Client: How does an antibody grip a helical surface where exposed hydrophobic side chains lie among charged ones? My target is an LXG domain-containing protein from Paenibacillus.

Target sequence: MEKSIDVIRKVLELSDTCQQAIEHIKSMLNEGAFDQTTSLMSDTFEGFYQLEKALPSLKKQLSDHNIESLVLQLKQSFEQVVSAYEQGRRGLVQERIQFNLQPTFHNLHGELESILRPYTLS

Starting antibody Fv: VH: EVQLQESGPSLVKPSQTLSLTCSVTGDSKNFVYENWIRKFPGNKLEYMGYIFFYFYQRYNPSLKSRISITRDTSKNQYYLQLNSVTTEDTATYYCARSDLGGGLDYWGQGTTLTVSS VL: DVLMTQTPLSLPVSLGDQASISCRSSQSLEDKDGENRLEWYLQKPGQSPKLLIYKASNRFSGVPDRFSGSGSGTDFTLKISRVEAEDLGVYYCFQRDDDARTFGAGTKLELK

Here is the predicted structure of the unmutated complex.
């Protein structure tokens, strides 16, 4: 049955969408558009939440890989960004996204693509 | 218009757990922080903590061992739980909303809770 | 934790007076962007607290221009140029530079 394949496609789509959103937010911050980032950042927080909720159903496909550690690191990166936004600290938000959140998400995205994309090629 | 309303018991016994609800109605932004603040007899205010989204919390370190702030994703409600209460936890409790580095711009009416044997 | 010392604790006034309230923090509230993490609130009798000033000097929407905030670092002042009856109540400063988020003890603005 194709229930796992549907979840895999959703996870890959969410991962790709979130990565693109983070890159766009990073670009907006570099141009000084801090207040304008919150709508897209809110969508990114929700996308990551949905991605995280879906991963347990793929435990068999992911069990031999370092995904849990990457997810934990990514949760910590998002929490640090949440705190910086709450304080309105523009430079800190930019720094945490550029040097922590984006690289960590890039690593997870690459691992999910490598592990899960082959399942969709039948 | 956004409105916040606290609800819960008005009396709790020492050593029990205090549980309060903040209900939000009206337009809601997604990028908001739900805060809890309390006012003691004698007009002293204390910041307690916030929740953002479903699971990003920050707490006043003085309460960190006893406090929990959670959210019900289906009801637009936020909850405060404070364990092991004493009479020193007698206060009026407020929920309040904030966003990007701005102040606490929306407040509930407050609910008074007494801790007494 | 940041200690907030608010003076005076009671401020009797006549209507039309200028009022001045001081708030001092045990450490600087200024961040790397030059913004001070200091707010002022008013709680009128029977009401919830209301935001007056954020980032030390910015008036919140709808706050009359007779209210002004000033100061930086560790020393902050709220001024009311001409006190009106609706201004009576308890004024609090509030720092949000750390997780503790400390209020001052309050200043009760009351008629002589």

Consultant: It has to cover the greasy patches while giving buried polar groups partners in place of water. All structures and binding effects here come from computation, not laboratory measurement. Numbering is sequential along each chain, and "the reference" means the best design so far.

Client: Heavy-chain Tyr33 hydrogen-bonds to the backbone of target Val82 and Glu86, heavy-chain Phe52 rests on target Phe45 and Val82, and light-chain Arg96 salt-bridges Glu86. With heavy-chain Y33F and F52L plus light-chain R96N, which way does binding move?

Consultant: Sharply downward, in the prediction. No reliable pose emerges, so the blame cannot be divided.

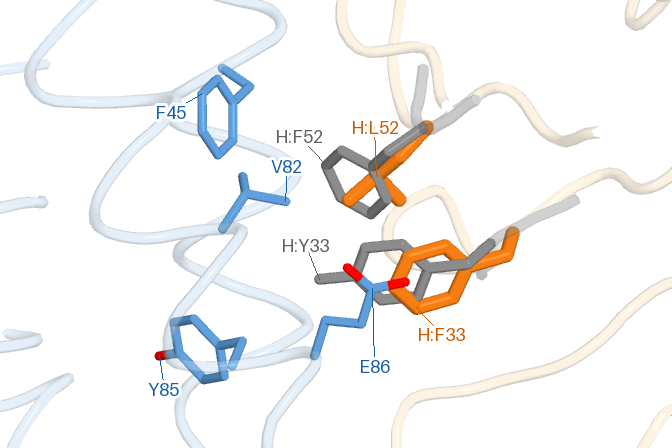
Heavy-chain Y33F and F52L near target Phe45, Val82 and Glu86, with old side chains gray, new ones orange and target residues blue. The close-ups each come from a single predicted structure, whose polar contacts are dashed; the discussion ignores those that don't recur across predictions.

Client: Heavy-chain Tyr50 and light-chain Arg96 contact target Glu86, light-chain Asp33 grazes the target's Arg89–Gly91 stretch, and light-chain Arg37 bonds to target Gln87's backbone. Do heavy-chain Y50F and light-chain D33W, R37K and R96D make a better or worse binder?

Consultant: A far worse one is predicted, without a dependable pose. Aspartate replacing arginine may repel Glu86, though that replacement is not isolated.

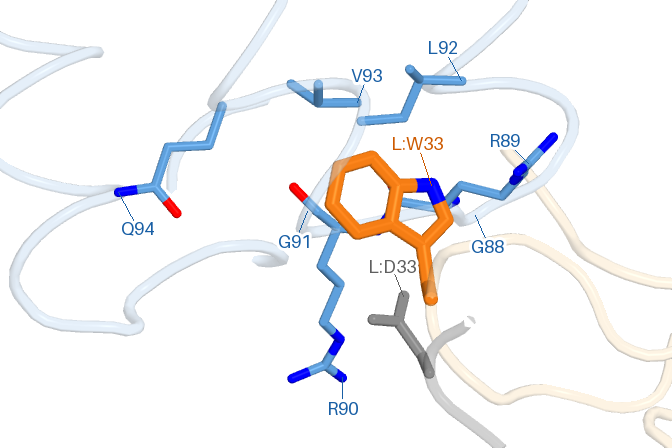
Light-chain D33W, overlaid on the earlier pose, near target Arg89, Arg90 and Gly91.

Client: Would heavy-chain F52Q alone, replacing the CDR-H2 ring against target Phe45 and Val82, be preferred over the reference?

Consultant: No, the reference is predicted to bind far better. The variant's placement is uncertain, but polar glutamine probably covers that hydrophobic patch poorly.

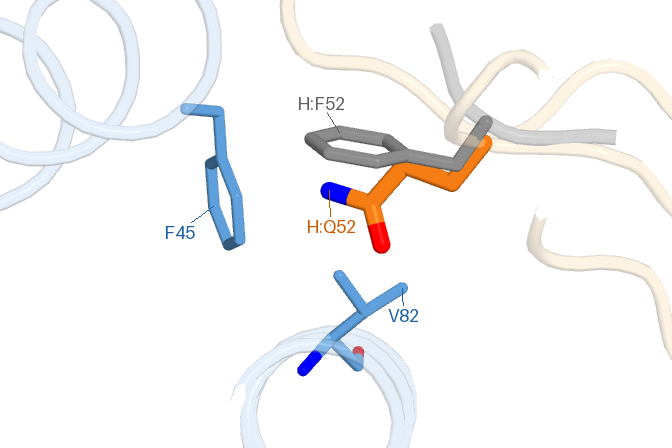
Heavy-chain F52Q, overlaid on the earlier pose, beside target Phe45 and Val82.

Client: Heavy-chain Phe31 nestles among target Thr38, Met41, Ser42, Phe45 and Tyr85. Heavy-chain Asp99 brushes target Glu86, and heavy-chain Leu100 covers target Phe34, Asp35, Thr38 and Tyr85. Where do F31I, D99K and L100W take binding?

Consultant: Downward, most likely. Heavy-chain Ile31 keeps only Ser42, Lys99 finds no stable partner, and Trp100 keeps Thr38 and Tyr85. Lost packing seems to outweigh a new backbone bond between heavy-chain Gly101 and target Tyr85.

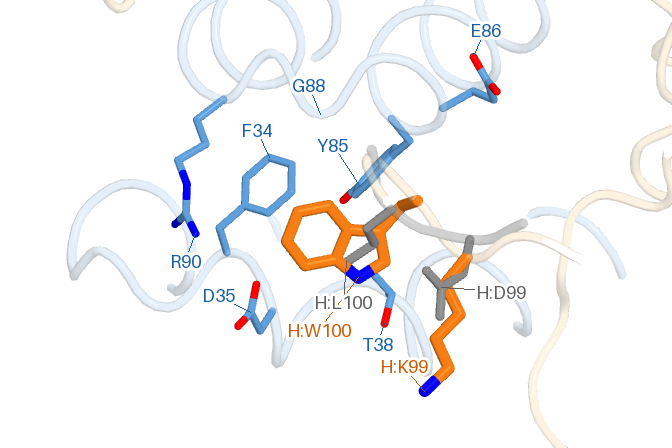
Heavy-chain L100W and D99K near target Phe34, Thr38, Tyr85 and Glu86.

Client: Heavy-chain Phe53 leans on target Phe45 and Glu46. Is the binder better or worse with heavy-chain F53W, F31L and Y33R, which also alter the CDR-H1 contacts around target Met41 and Val82?

Consultant: Much worse, by prediction. With no trustworthy pose, I can only suspect that changing three aromatics spoils the fit.

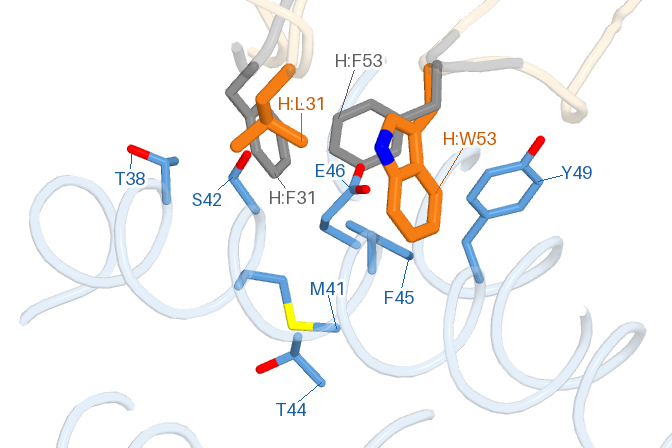
Heavy-chain F31L and F53W, overlaid on the earlier pose, near target Met41, Phe45 and Glu46.

Client: Would heavy-chain F31S alone, replacing the ring among target Met41, Phe45 and Tyr85, beat the reference?

Consultant: No, modelled binding is far weaker, and the pose is unresolved. Serine is presumably too small and polar to fill that space.

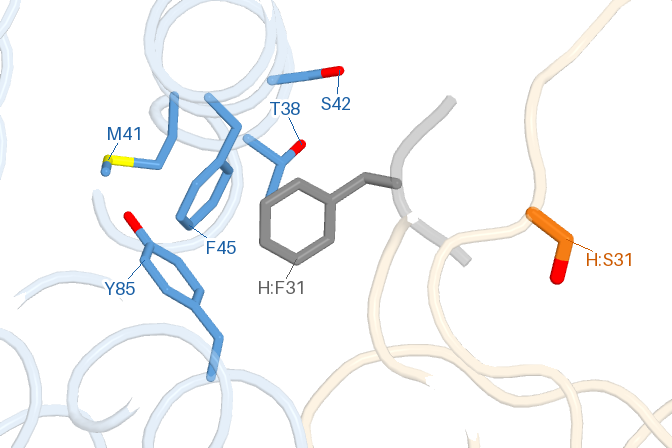
Heavy-chain F31S, overlaid on the earlier pose, among target Thr38, Met41, Phe45 and Tyr85.

Client: Heavy-chain Tyr33 lies against target Val82 and Glu86 as well as bonding to them. Which direction does Y33R alone send binding?

Consultant: Steeply downward, it is predicted, with no convincing pose. Despite the nearby acid, a flexible positive side chain apparently cannot stand in for the ring.

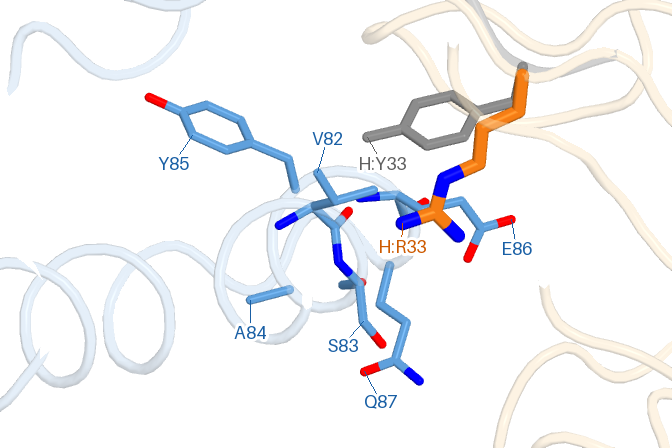
Heavy-chain Y33R, overlaid on the earlier pose, near target Val82, Tyr85 and Glu86.

Client: Heavy-chain Tyr56 spans target Phe45, Phe78, Glu79 and Val82. Combine Y56M with heavy-chain F31E, F52I and L100S, at positions covering target Phe45 or Tyr85. Better or worse?

Consultant: Far worse in computed binding. No pose is credible enough to read, but stripping several rings from the hydrophobic face is a plausible cause.

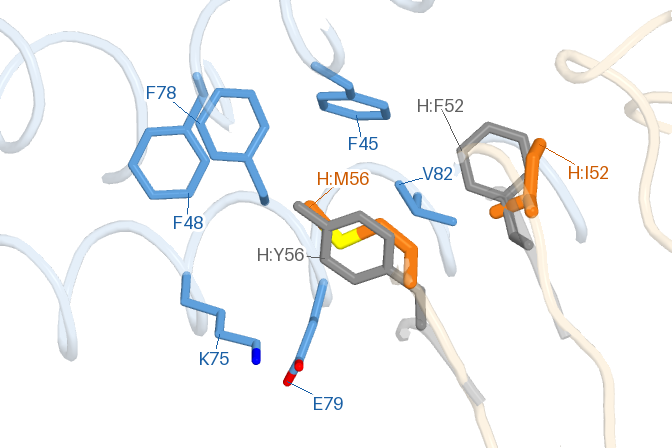
Heavy-chain Y56M and F52I near target Phe45, Phe78 and Val82.

Client: Is a variant with heavy-chain F52Q and light-chain R37E and R96K preferable? The original residues touch target Phe45, Gln87 and Glu86, respectively.

Consultant: No, the reference is expected to bind far better. The pose is indeterminate, and since F52Q is damaging alone, this says little about the light-chain replacements.

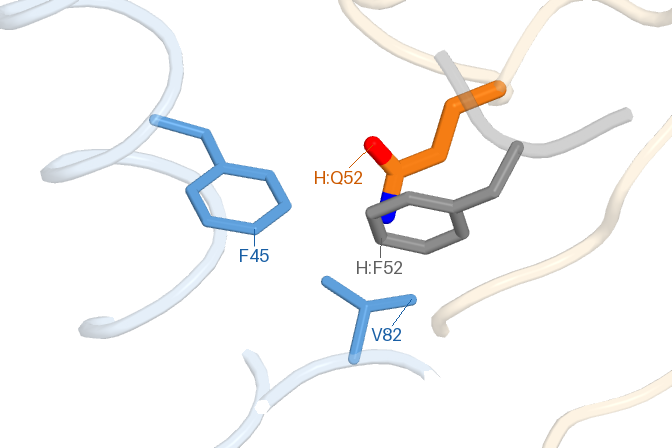
Heavy-chain F52Q beside target Phe45 and Val82.

Client: Heavy-chain Tyr56 covers the patch around target Phe78, heavy-chain Ser98 skims target Glu86, and light-chain Arg101 salt-bridges that glutamate. How does binding move with Y56L, S98G and R101L?

Consultant: Far downward, most likely, with no settled pose. Losing the ring, the salt bridge or both could be responsible.

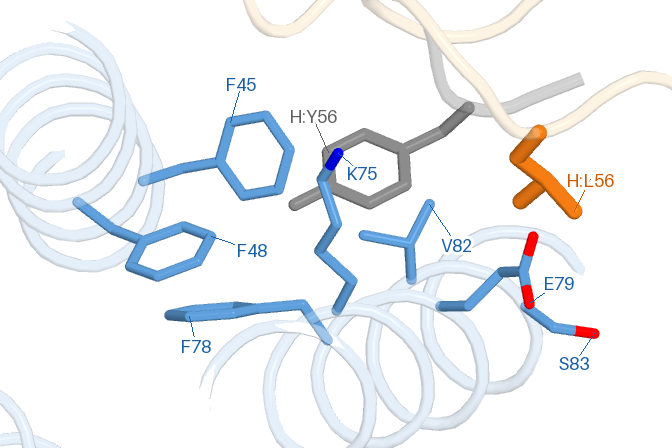
Heavy-chain Y56L near target Phe45, Phe78, Glu79 and Val82.

Client: Heavy-chain Phe55, in CDR-H2, sits against target Tyr49. Does F55Y give a better or worse binder?

Consultant: A better one, as modelled, and it becomes the reference. The ring keeps Tyr49 and reaches target Lys75, while the hydroxyl hydrogen-bonds to target Glu52. The gain probably comes from adding a polar partner without sacrificing packing.

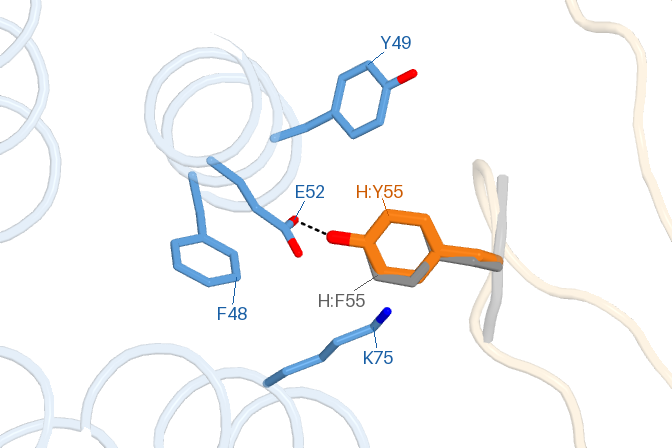
Heavy-chain F55Y near target Tyr49, Glu52 and Lys75.

Client: Light-chain Arg96, in CDR-L3, now salt-bridges target Glu86 and bonds through its backbone to target Gln87. Would R96N be preferred?

Consultant: No, the reference is predicted to bind far better. Asparagine holds no lasting target contact, and Glu86 probably lacks enough positive charge around it.

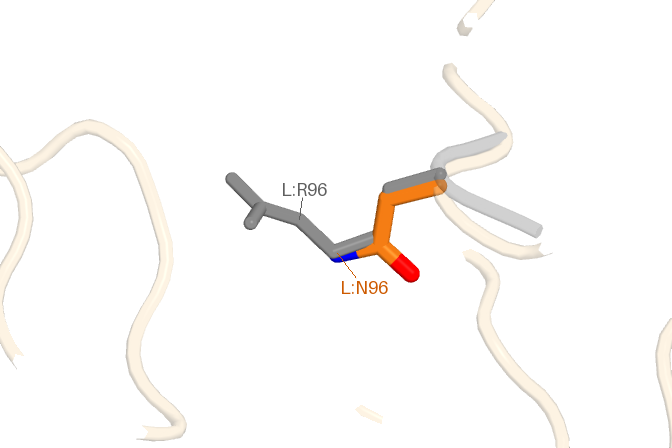
Light-chain R96N, with the old binder overlaid on the new pose.

Client: Heavy-chain Tyr50 and Gly101 contact target Glu86, the glycine backbone to backbone. Heavy-chain Tyr54 hydrogen-bonds to target Glu46, and light-chain Asp33 to target Arg90's backbone. Where does binding go with heavy-chain Y50F, Y54H and G101D plus light-chain D33P?

Consultant: Sharply downward, by prediction. Those hydrogen bonds vanish and the pose shifts: heavy-chain Phe31 loses target Thr38, Met41 and Tyr85, although some new packing forms. Heavy-chain Asp101 lands near target Asp35, so repulsion may contribute.

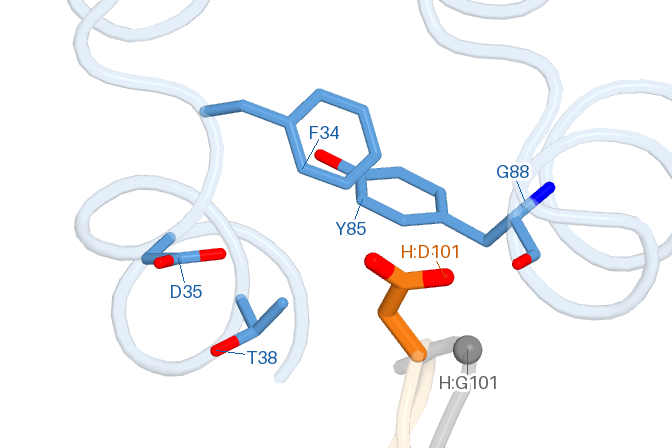
Heavy-chain G101D near target Phe34 and Asp35, with the old binder overlaid on the new pose.

Client: Heavy-chain Ser98 hardly reaches target Glu86, heavy-chain Leu100 covers the patch around target Phe34, and light-chain Arg96 pairs with Glu86. Better or worse with S98K, L100S and R96N together?

Consultant: Better in predicted binding, and all three enter the reference. Heavy-chain Lys98 salt-bridges Glu86 and bonds to its backbone, heavy-chain Ser100 bonds to target Tyr85's backbone, and light-chain Asn96 keeps the backbone bond to target Gln87. The lysine plausibly takes over the arginine's job, which would explain why R96N is tolerated here but costly alone.

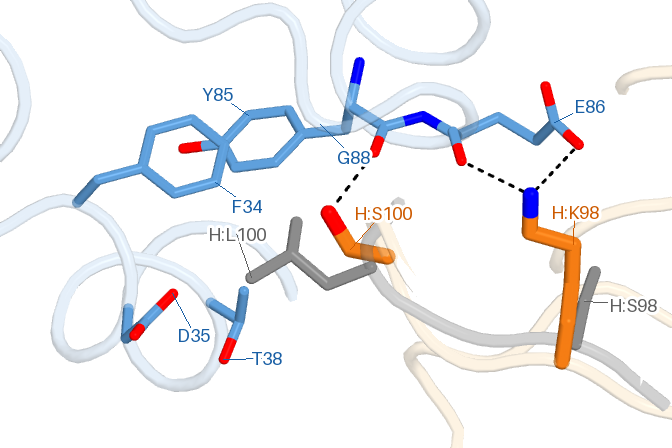
Heavy-chain L100S and S98K near target Phe34, Tyr85 and Glu86.

Client: Heavy-chain Tyr33 still bonds to target Val82 and Glu86, and heavy-chain Gln57 grazes target Glu79. Light-chain Lys32 has no regular partner, while light-chain Asp97 salt-bridges target Arg89. Would heavy-chain Y33F and Q57T with light-chain K32D and D97Y be preferred?

Consultant: Yes, this variant is predicted to bind better and becomes the reference. Heavy-chain Phe33 gives up the hydrogen bonds but adds packing against target Tyr85, and heavy-chain Thr57 remains peripheral. Light-chain Asp32 now pairs with Arg89, while light-chain Tyr97 retains a backbone bond to target Gln87. The extra packing or the relocated salt bridge may help, but neither is isolated.

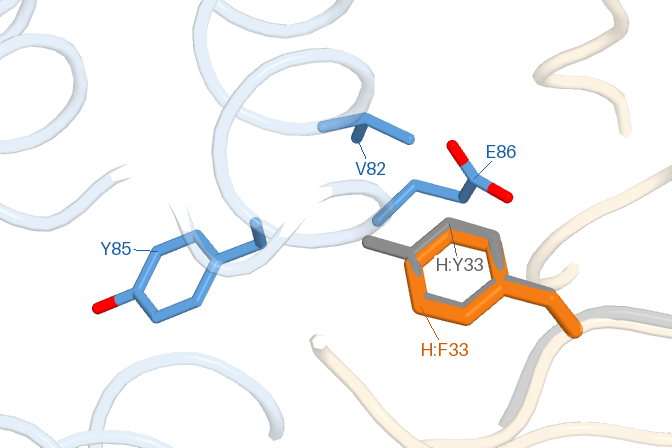
Heavy-chain Y33F beside target Val82, Tyr85 and Glu86.

Client: Which design is best overall?

Consultant: That one, with far better predicted binding than the start and a confidently modelled interface. It carries heavy-chain Y33F, F55Y, Q57T, S98K and L100S, plus light-chain K32D, R96N and D97Y.

Final sequences: VH: EVQLQESGPSLVKPSQTLSLTCSVTGDSKNFVFENWIRKFPGNKLEYMGYIFFYYYTRYNPSLKSRISITRDTSKNQYYLQLNSVTTEDTATYYCARKDSGGGLDYWGQGTTLTVSS VL: DVLMTQTPLSLPVSLGDQASISCRSSQSLEDDDGENRLEWYLQKPGQSPKLLIYKASNRFSGVPDRFSGSGSGTDFTLKISRVEAEDLGVYYCFQNYDDARTFGAGTKLELK

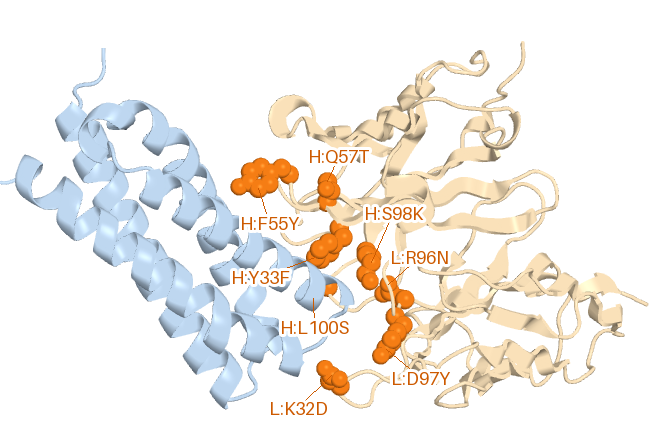
The final complex, with the target pale blue, the binder pale orange and side chains that differ from the start as orange spheres.

Client: So what does this target want from a binder?

Consultant: The predictions favor aromatic rings at heavy-chain 31, 33 and 52, and less certainly 56, over the face formed by target Phe45, Val82 and Tyr85. At its edge, tyrosine at heavy-chain 55 supplies a hydroxyl for target Glu52. They also favor positive partners for target Glu86, here heavy-chain Lys98 and light-chain Arg101, and appear to suit an acid facing target Arg89.

They disfavor trading the central rings for small, polar or charged side chains, or removing a positive partner of Glu86 without supplying another. More tentatively, they argue against an acid at heavy-chain 101, where glycine bonds to the target backbone and puts no negative charge near target Asp35.